The target was a class II aldolase/adducin N-terminal domain-containing protein from Bacillota, with this sequence: MSELQEKLDAAIWSAHTLFQKGLVGGSTGNISFLHEYRMYISRSGSCFGRLRQEDFAQVDMQGTILYGKPSKEYPMHLALYQESEAYKAVIHTHSFYATVLSCYADAESHVRNLFAYTPYLFMQTKGNIPCVAYAPPGSDALFCHFKDKTKTKPKILLLKHHGIVAGAEDVYHAFDLIEEMESSAHVYAMLKSCPDEDIDFIPH

The starting design was a helical minibinder of 81 residues: MEELREIYREAEALALEVLKNPSPALSKRYLEESTAARKKIFKALDEAEDPADKEELREFLRRLTALFLRYYKQELAAADQ

This is the structural model for those sequences.
């Protein structure tokens, strides 16, 4: 099996699994990976649950469309790839509990609070999860806000009122980050309103 | 393969020129000609059968991509000033 086919298989499996888990729905979400200096990215209008090999468009590192009609949100993926060579895959989801978290007025404070409940998200991110200011989905303003937050080379970005973006060295690591962010946000959402004296927080 | 080497050398030379002497006119020319060159090299890579030719075309793409990313970061730094 070719390296390209392995990457395609990983992306397709991840998209199907994220759809089954409910982290995307309808035609929401987009997934990409790099291969031989081009970005393979889910096409505009595709559904993660039905994603197939022919649903991948191709864009080069300058942003030139080489094949197909890429997701309208491809500029966020490209911004990560342009920021650091460490990024080889990017996944964007509308993860429900992460989105709930993003709606708090001080979402950054709430992100820091996640780390007191379970250890795994901090272990993967070292606490570097910037919040991207709201702008209409698909807008140039959103892409500008997003690009400003890539400078710290984060593995996860929280998009206010929208969802999350994960960037990693391969598709499976990006998939793992998506799952961990959602799991951590879920635990927090369930326990946040409980009195602090009832919660056994992780020791420092 | 010699035609593709010439395409690469011309694209490389233009990239180095815009990095050294940036201007809006040269940037526009660079982006347009670099796009045309990369499209030809990508098409050739997709069609190539000889492993040595494939590897040489990948190296052209690696070098042109690195030059574009230098250009991109230089433009970001200028915008931040």
């Amino acid at each position: 099996m070719s390296e390209l086919q392995e990457k395609l298989d990983a992306a397709i499996w991840s998209a199907h699994t994220l759809f089954q888990k409910g982290l995307v729905g309808g035609s929401t979400g987009n997934i990409s990976f790099l291969h031989e200096y081009r970005m393979y990215i889910s096409r505009s209008g595709s559904c993660f649950g039905r994603l197939r090999q022919e649903d991948f468009a191709q864009v080069d590192m300058q942003g030139t469309i080489l094949y197909g009609k890429p997701s309208k949100e491809y500029p966020m993926h490209l911004a990560l790839y342009q920021e650091s060579e460490a990024y080889k895959a990017v996944i964007h989801t509308h993860s429900f509990y992460a989105t709930v978290l993003s709606c708090y007025a001080d979402a950054e404070s709430h992100v820091r609070n996640l780390f007191a409940y379970t250890p795994y998200l901090f272990m993967q991110t070292k606490g570097n999860i910037p919040c991207v200011a709201y702008a209409p989905p698909g807008s140039d303003a959103l892409f500008c806000h997003f690009k400003d937050k890539t400078k710290t080379k984060p593995k996860i970005l929280l998009l206010k009122h929208h969802g999350i973006v994960a960037g990693a060295e391969d598709v499976y690591h990006a998939f793992d980050l998506i799952e961990e962010m959602e799991s951590s946000a879920h635990v927090y959402a369930m326990l946040k309103s409980c009195p602090d004296e009832d919660i056994d927080f992780i020791p420092h | 393969m010699e035609e593709l080497r010439e395409i690469y050398r011309e694209a490389e030379a233009l990239a180095l020129e815009v990095l050294k002497n940036p201007s809006p006119a040269l940037s526009k020319r660079y982006l347009e000609e670099s796009t045309a060159a990369r499209k030809k090299i990508f098409k050739a890579l997709d069609e190539a059968e000889d492993p040595a030719d494939k590897e040489e075309l990948r190296e052209f793409l690696r070098r042109l991509t690195a030059l574009f990313l230098r250009y991109y970061k230089q433009e970001l730094a200028a915008a931040d000033q």

The site consisted mostly of target loops, carrying E36 and Y37 in one stretch and D60, M61, Q62, T64 and L66 in another, together with R38 on a strand and Q82 on a helix. The binder met this surface with helices 2 and 3. All structures and binding effects described here were computed, and would need testing by experiment. Each candidate was built on the running best, initially the starting design.

The first candidate carried R58A in helix 3, where the arginine lay against target E36 and formed a salt bridge with it. Predicted affinity fell sharply. Alanine only grazed target Y37, and the loss of the charge pair was the likely cost.

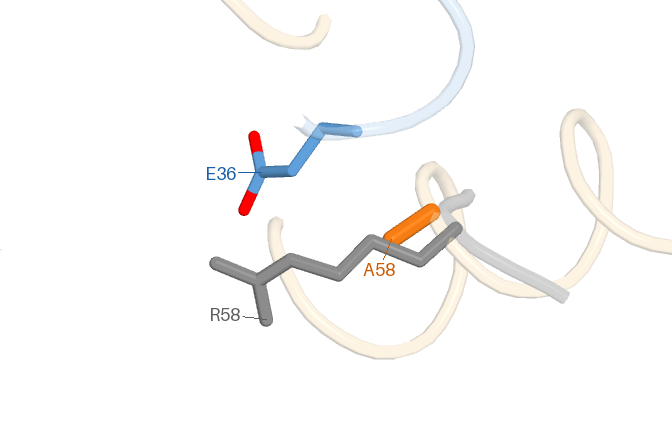
R58A beside target E36, with the old side chain in gray, the new one in orange and the target in blue. Each close-up shows one of several predicted models, with close polar atoms joined by dashes; the text counts only contacts that most of the models share.

T65Y replaced a helix 3 threonine that rested on target Y37 and M61. The candidate ranked about the same and was not kept. Tyrosine contacted target M61 and Q82 instead. Elsewhere, contacts with target T64 and K147 were gained, while two hydrogen bonds to target Q62 and a contact with M61 were lost, so the changes may have cancelled out.

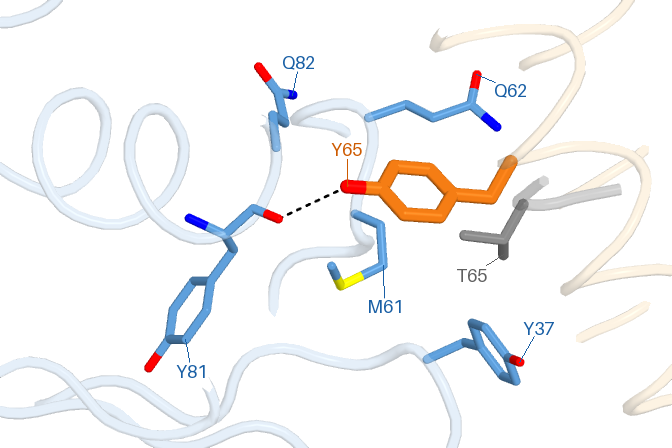
T65Y among target Y37, M61, Q62, Y81 and Q82.

F42I+F68N changed two aromatic residues. F42, in helix 2, sat against target Y37, R38, D60 and L66, and F68, in helix 3, against target M61 and Q62. Computed binding went far down. The binder could no longer be placed reliably, perhaps for lack of the broad surfaces of the rings, though the pair did not show which edit mattered.

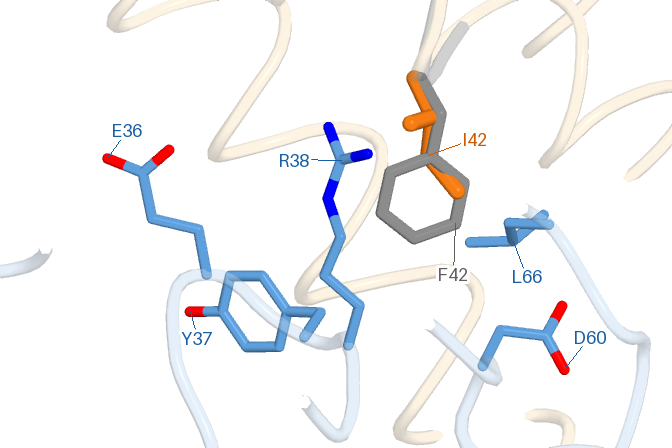
F42I overlaid on the earlier pose, with target E36, Y37, R38, D60 and L66.

K39Q+L45Q altered two peripheral positions of helix 2: K39 brushed target T64, I65 and L66, and L45 just reached target E36. The predicted effect was strongly negative. Both glutamines stayed marginal, but binder R58 lost its salt bridge to target E36 and binder L61 left target Y37. These indirect losses may have outweighed a new contact between binder Y72 and target K147.

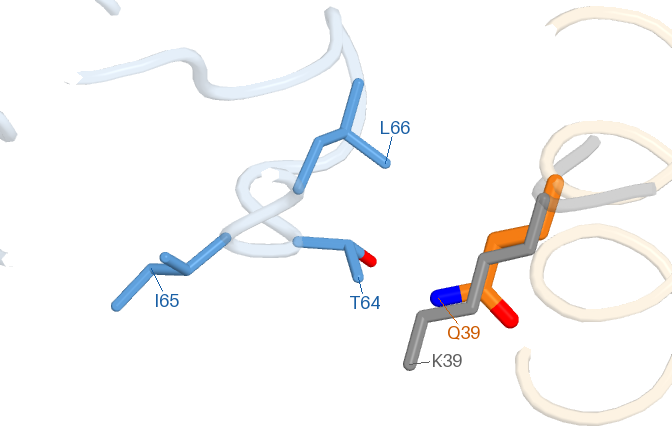
K39Q near target T64, I65 and L66.

F68N was next made alone, replacing the ring that lay on target M61 and Q62. It ranked far worse, with no dependable binding pose. This edit was therefore damaging by itself, probably because a small polar amide could not stand in for a ring against methionine.

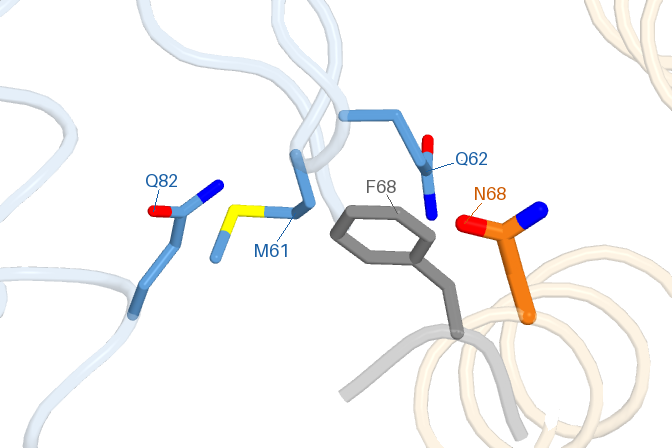
F68N with target M61, Q62 and Q82.

R58Y returned to the arginine paired with target E36. Predicted affinity fell. Tyrosine still leaned on the glutamate but could not form a salt bridge. The retained packing may explain why the penalty was smaller than with alanine.

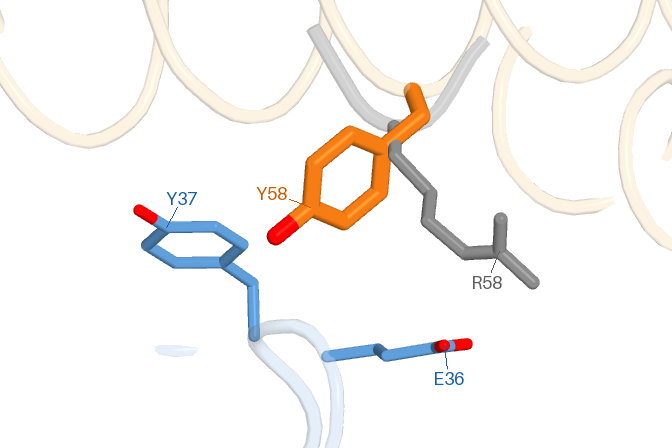
R58Y beside target E36 and Y37.

S34G+F68Y combined an edit to a helix 2 serine, in faint contact with target Q62, with another to the ring on target M61 and Q62. Computed binding was essentially unchanged, and the start remained the running best. Tyrosine kept both ring contacts, which probably preserved the fit. Glycine made no lasting contact, and binder L31 lost its backbone hydrogen bond to target Q62 at little apparent cost.

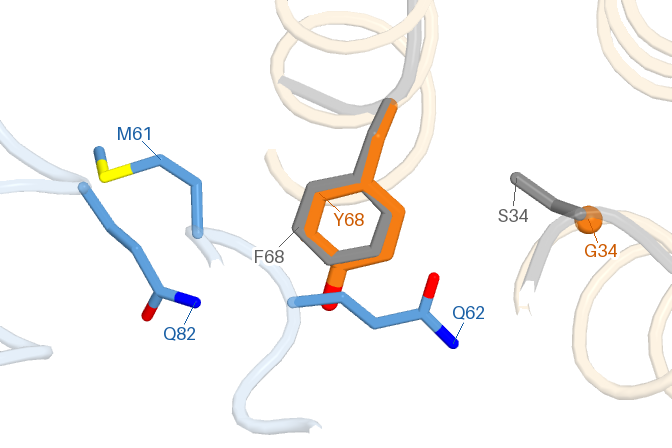
S34G+F68Y with target M61, Q62 and Q82.

F68Y alone added just a hydroxyl to the ring facing target M61 and Q62. The predicted effect was neutral, and the edit was not retained. Both contacts survived, as did the hydrogen bond of binder L31, which linked its earlier loss to S34G. Position 68 seemed to accept a polar group as long as the ring remained.

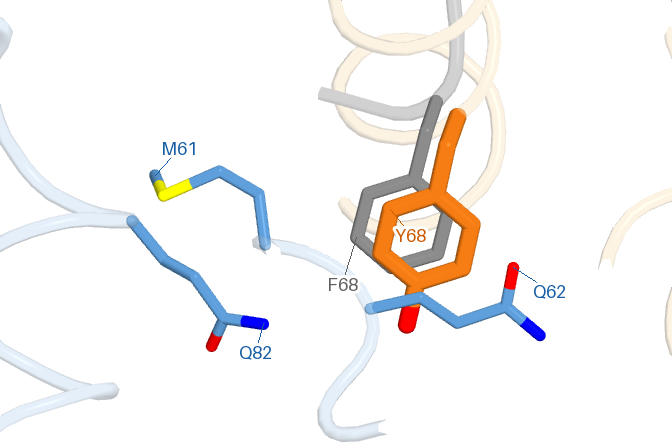
F68Y with target M61, Q62 and Q82.

F42V+F68S put valine in place of the ring on target Y37, R38, D60 and L66, and serine in place of the ring on target M61 and Q62. Predicted affinity fell steeply, and no trustworthy pose emerged. The smaller side chains presumably left too much surface uncovered, although position 42 had again not been tested separately.

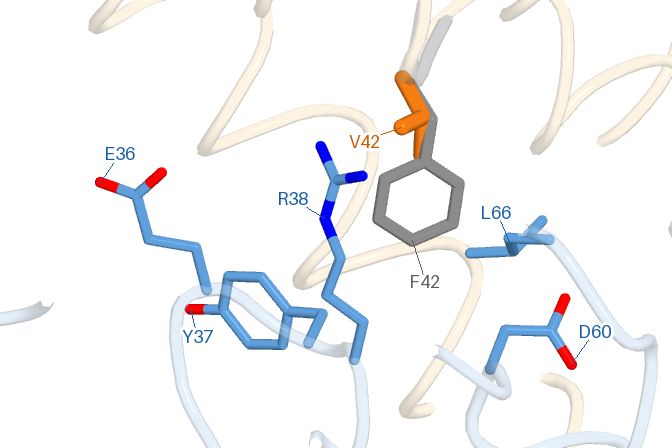
F42V overlaid on the earlier pose, with target E36, Y37, R38, D60 and L66.

F68T placed a branched side chain where phenylalanine met target M61 and Q62. This candidate ranked far worse. Threonine reached only Q62, and hydrogen bonds disappeared from binder L31 and T35 to target Q62 and from binder Y72 to target Q82. A ring at 68 thus appeared both to cover the methionine and to steady the polar contacts around it.

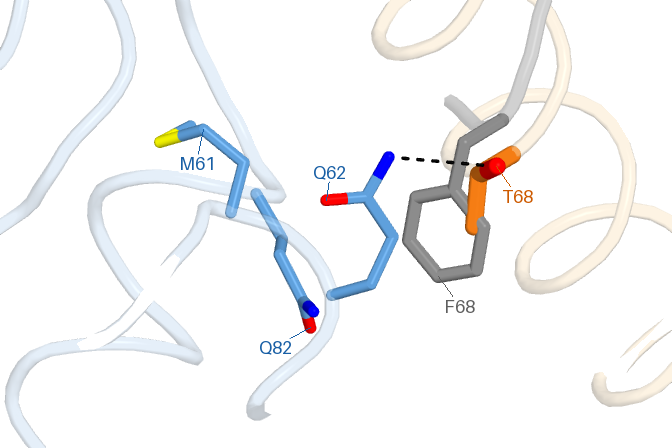
F68T with target M61, Q62 and Q82.

K39T+L45R revisited the lysine that skimmed target T64, I65 and L66 and the leucine at the edge of target E36. Computed binding went down sharply, and the binder's placement became uncertain. The light original contacts did not explain so large an effect, and neither edit could be singled out.

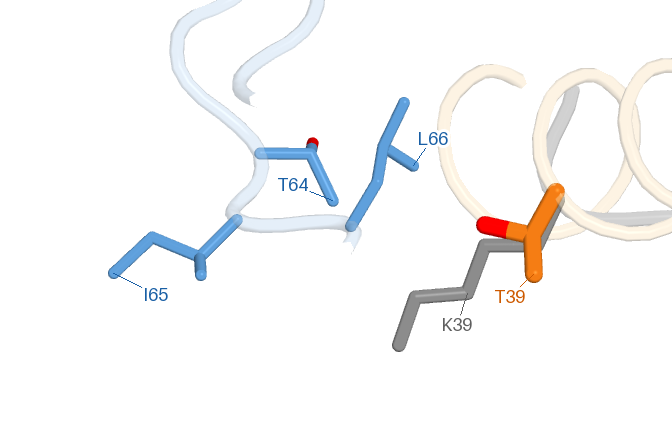
K39T overlaid on the earlier pose, with target T64, I65 and L66.

T35S removed a methyl group from a helix 2 threonine that hydrogen bonded to target Q62 and T64 and pressed against T64. Predicted affinity rose, and this candidate became the running best. Serine kept only the hydrogen bond to T64, while binder K39 settled against target L66. The smaller side chain may have let the helix sit more comfortably on the loop, even with fewer contacts of its own.

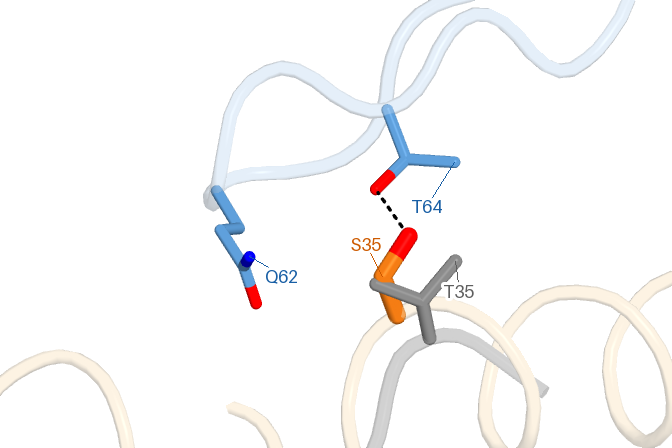
T35S beside target Q62 and T64.

L31N+D46Y was built on the T35S design, with both edits in helix 2. L31 touched target Q62 and made a backbone hydrogen bond to it, while D46 formed a salt bridge with target R38. The predicted effect was large and negative, with no reliable pose. Removing the charge pair was a plausible cause, but so was introducing asparagine, which suits a helix less well than leucine.

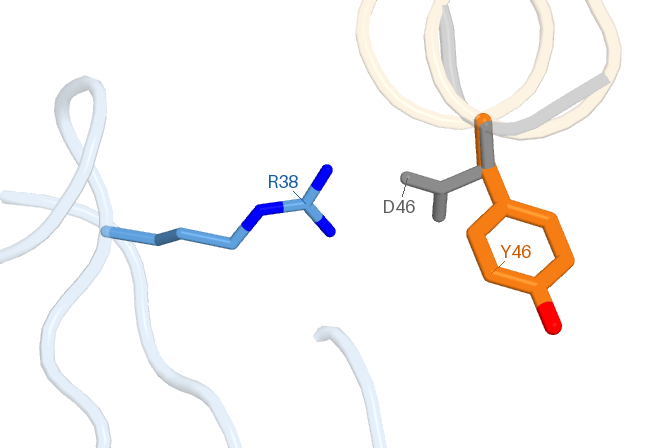
D46Y overlaid on the earlier pose, with target R38.

L45F enlarged the helix 2 leucine that scarcely reached target E36 and R38. It ranked better and joined T35S in the running best. Phenylalanine lay against target E36 and binder T65 gained contact with target Y37, although binder K39 and R58 lost their packing on target L66 and E36, respectively. The R58 salt bridge remained. The ring probably filled space that leucine could not, a reading consistent with the poor ranking of both pairs that put a polar residue here.

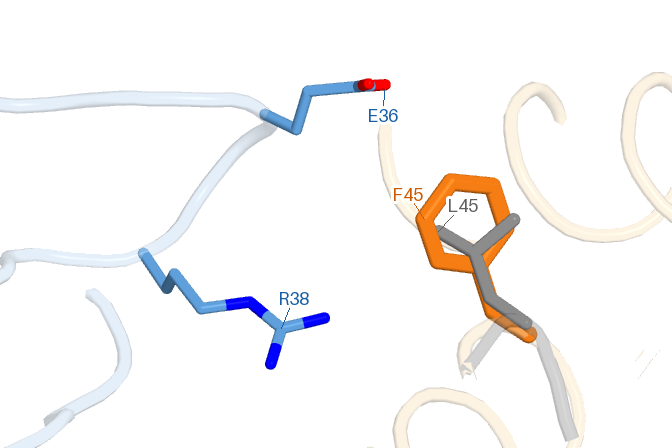
L45F beside target E36 and R38.

R38N+L76R edited both interface helices. Binder R38, in helix 2, made a salt bridge with target D60 and both touched and hydrogen bonded to target Q62. Binder L76, in helix 3, lay just within reach of target E83 and K147. Computed binding went up, and both edits were carried forward.

N38 held target D60 through a hydrogen bond. R76 formed a salt bridge with target E83, hydrogen bonded to target T150 and the backbone of K147, and lay against target K151 despite their like charges. Nearby contacts shifted too: binder S34 gained a hydrogen bond to target Q62, and binder F68 reached target Q82, which lost its contact with binder L69 and its hydrogen bond to binder Y72. The new polar network around R76 was a likely source of the gain, but neither edit was tested alone.

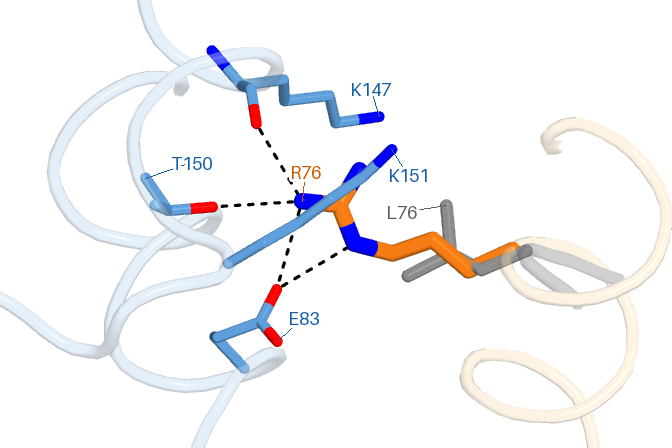
L76R among target E83, K147, T150 and K151.

Y8F+K54R made conservative changes in helices 1 and 3, at positions with no persistent target contact. Predicted affinity held about level, and the running best stood. The new side chains also stayed clear of the target, which probably explained the lack of effect.

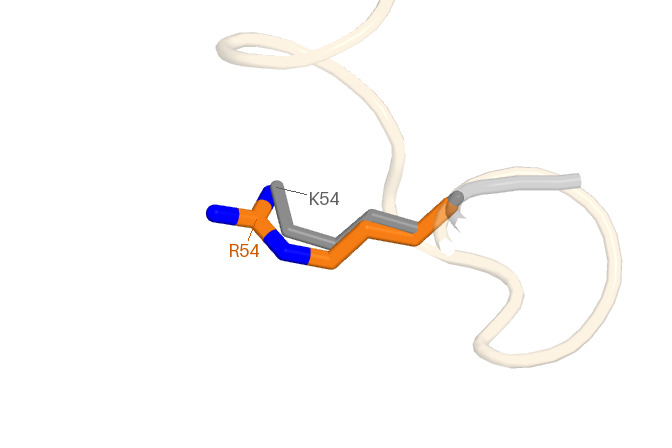
K54R, with no target residue close enough to be drawn.

R58K exchanged the arginine bridging to target E36 for lysine. The candidate ranked about the same and was not adopted. Lysine kept the salt bridge and rested against target E36 and Y37. Taken with the alanine and tyrosine variants, this suggested that positive charge mattered more here than the exact shape of the side chain.

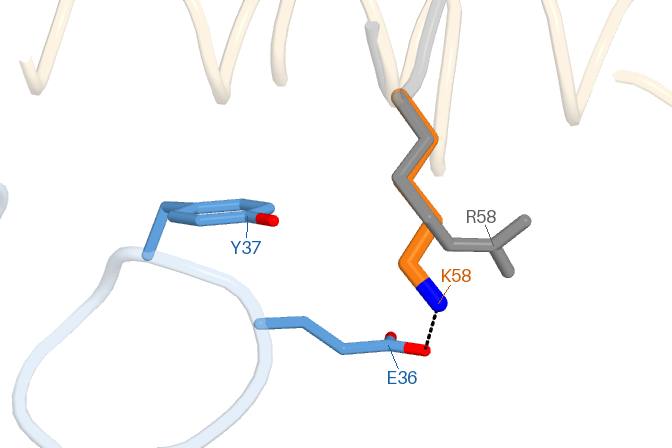
R58K beside target E36 and Y37.

The overall best design carried T35S+R38N+L45F+L76R. It ranked far better than the start and had a confidently predicted interface. Its sequence was: MEELREIYREAEALALEVLKNPSPALSKRYLEESSAANKKIFKAFDEAEDPADKEELREFLRRLTALFLRYYKQERAAADQ

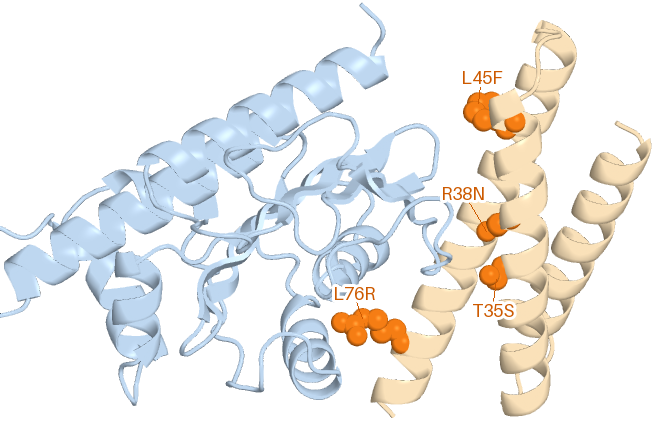
The whole final complex, with the target in pale blue, the binder in pale orange and the side chains that differ from the start as orange spheres.

For this target, the predictions favored aromatic packing flanked by complementary charges. Binder position 68 needed a ring, phenylalanine or tyrosine, over target M61 and Q62, and position 58 needed arginine or lysine opposite target E36. Phenylalanine was preferred to leucine at binder position 45, and serine to threonine at 35, beside target T64. Support for the other positions came only from paired edits: these favored keeping binder F42 against target Y37 and L66, keeping binder D46 opposite target R38, and combining binder N38 near target D60 with binder R76 near target E83. The predictions argued against small polar residues at binder position 68, an uncharged residue at 58, and replacing binder K39 while making position 45 polar.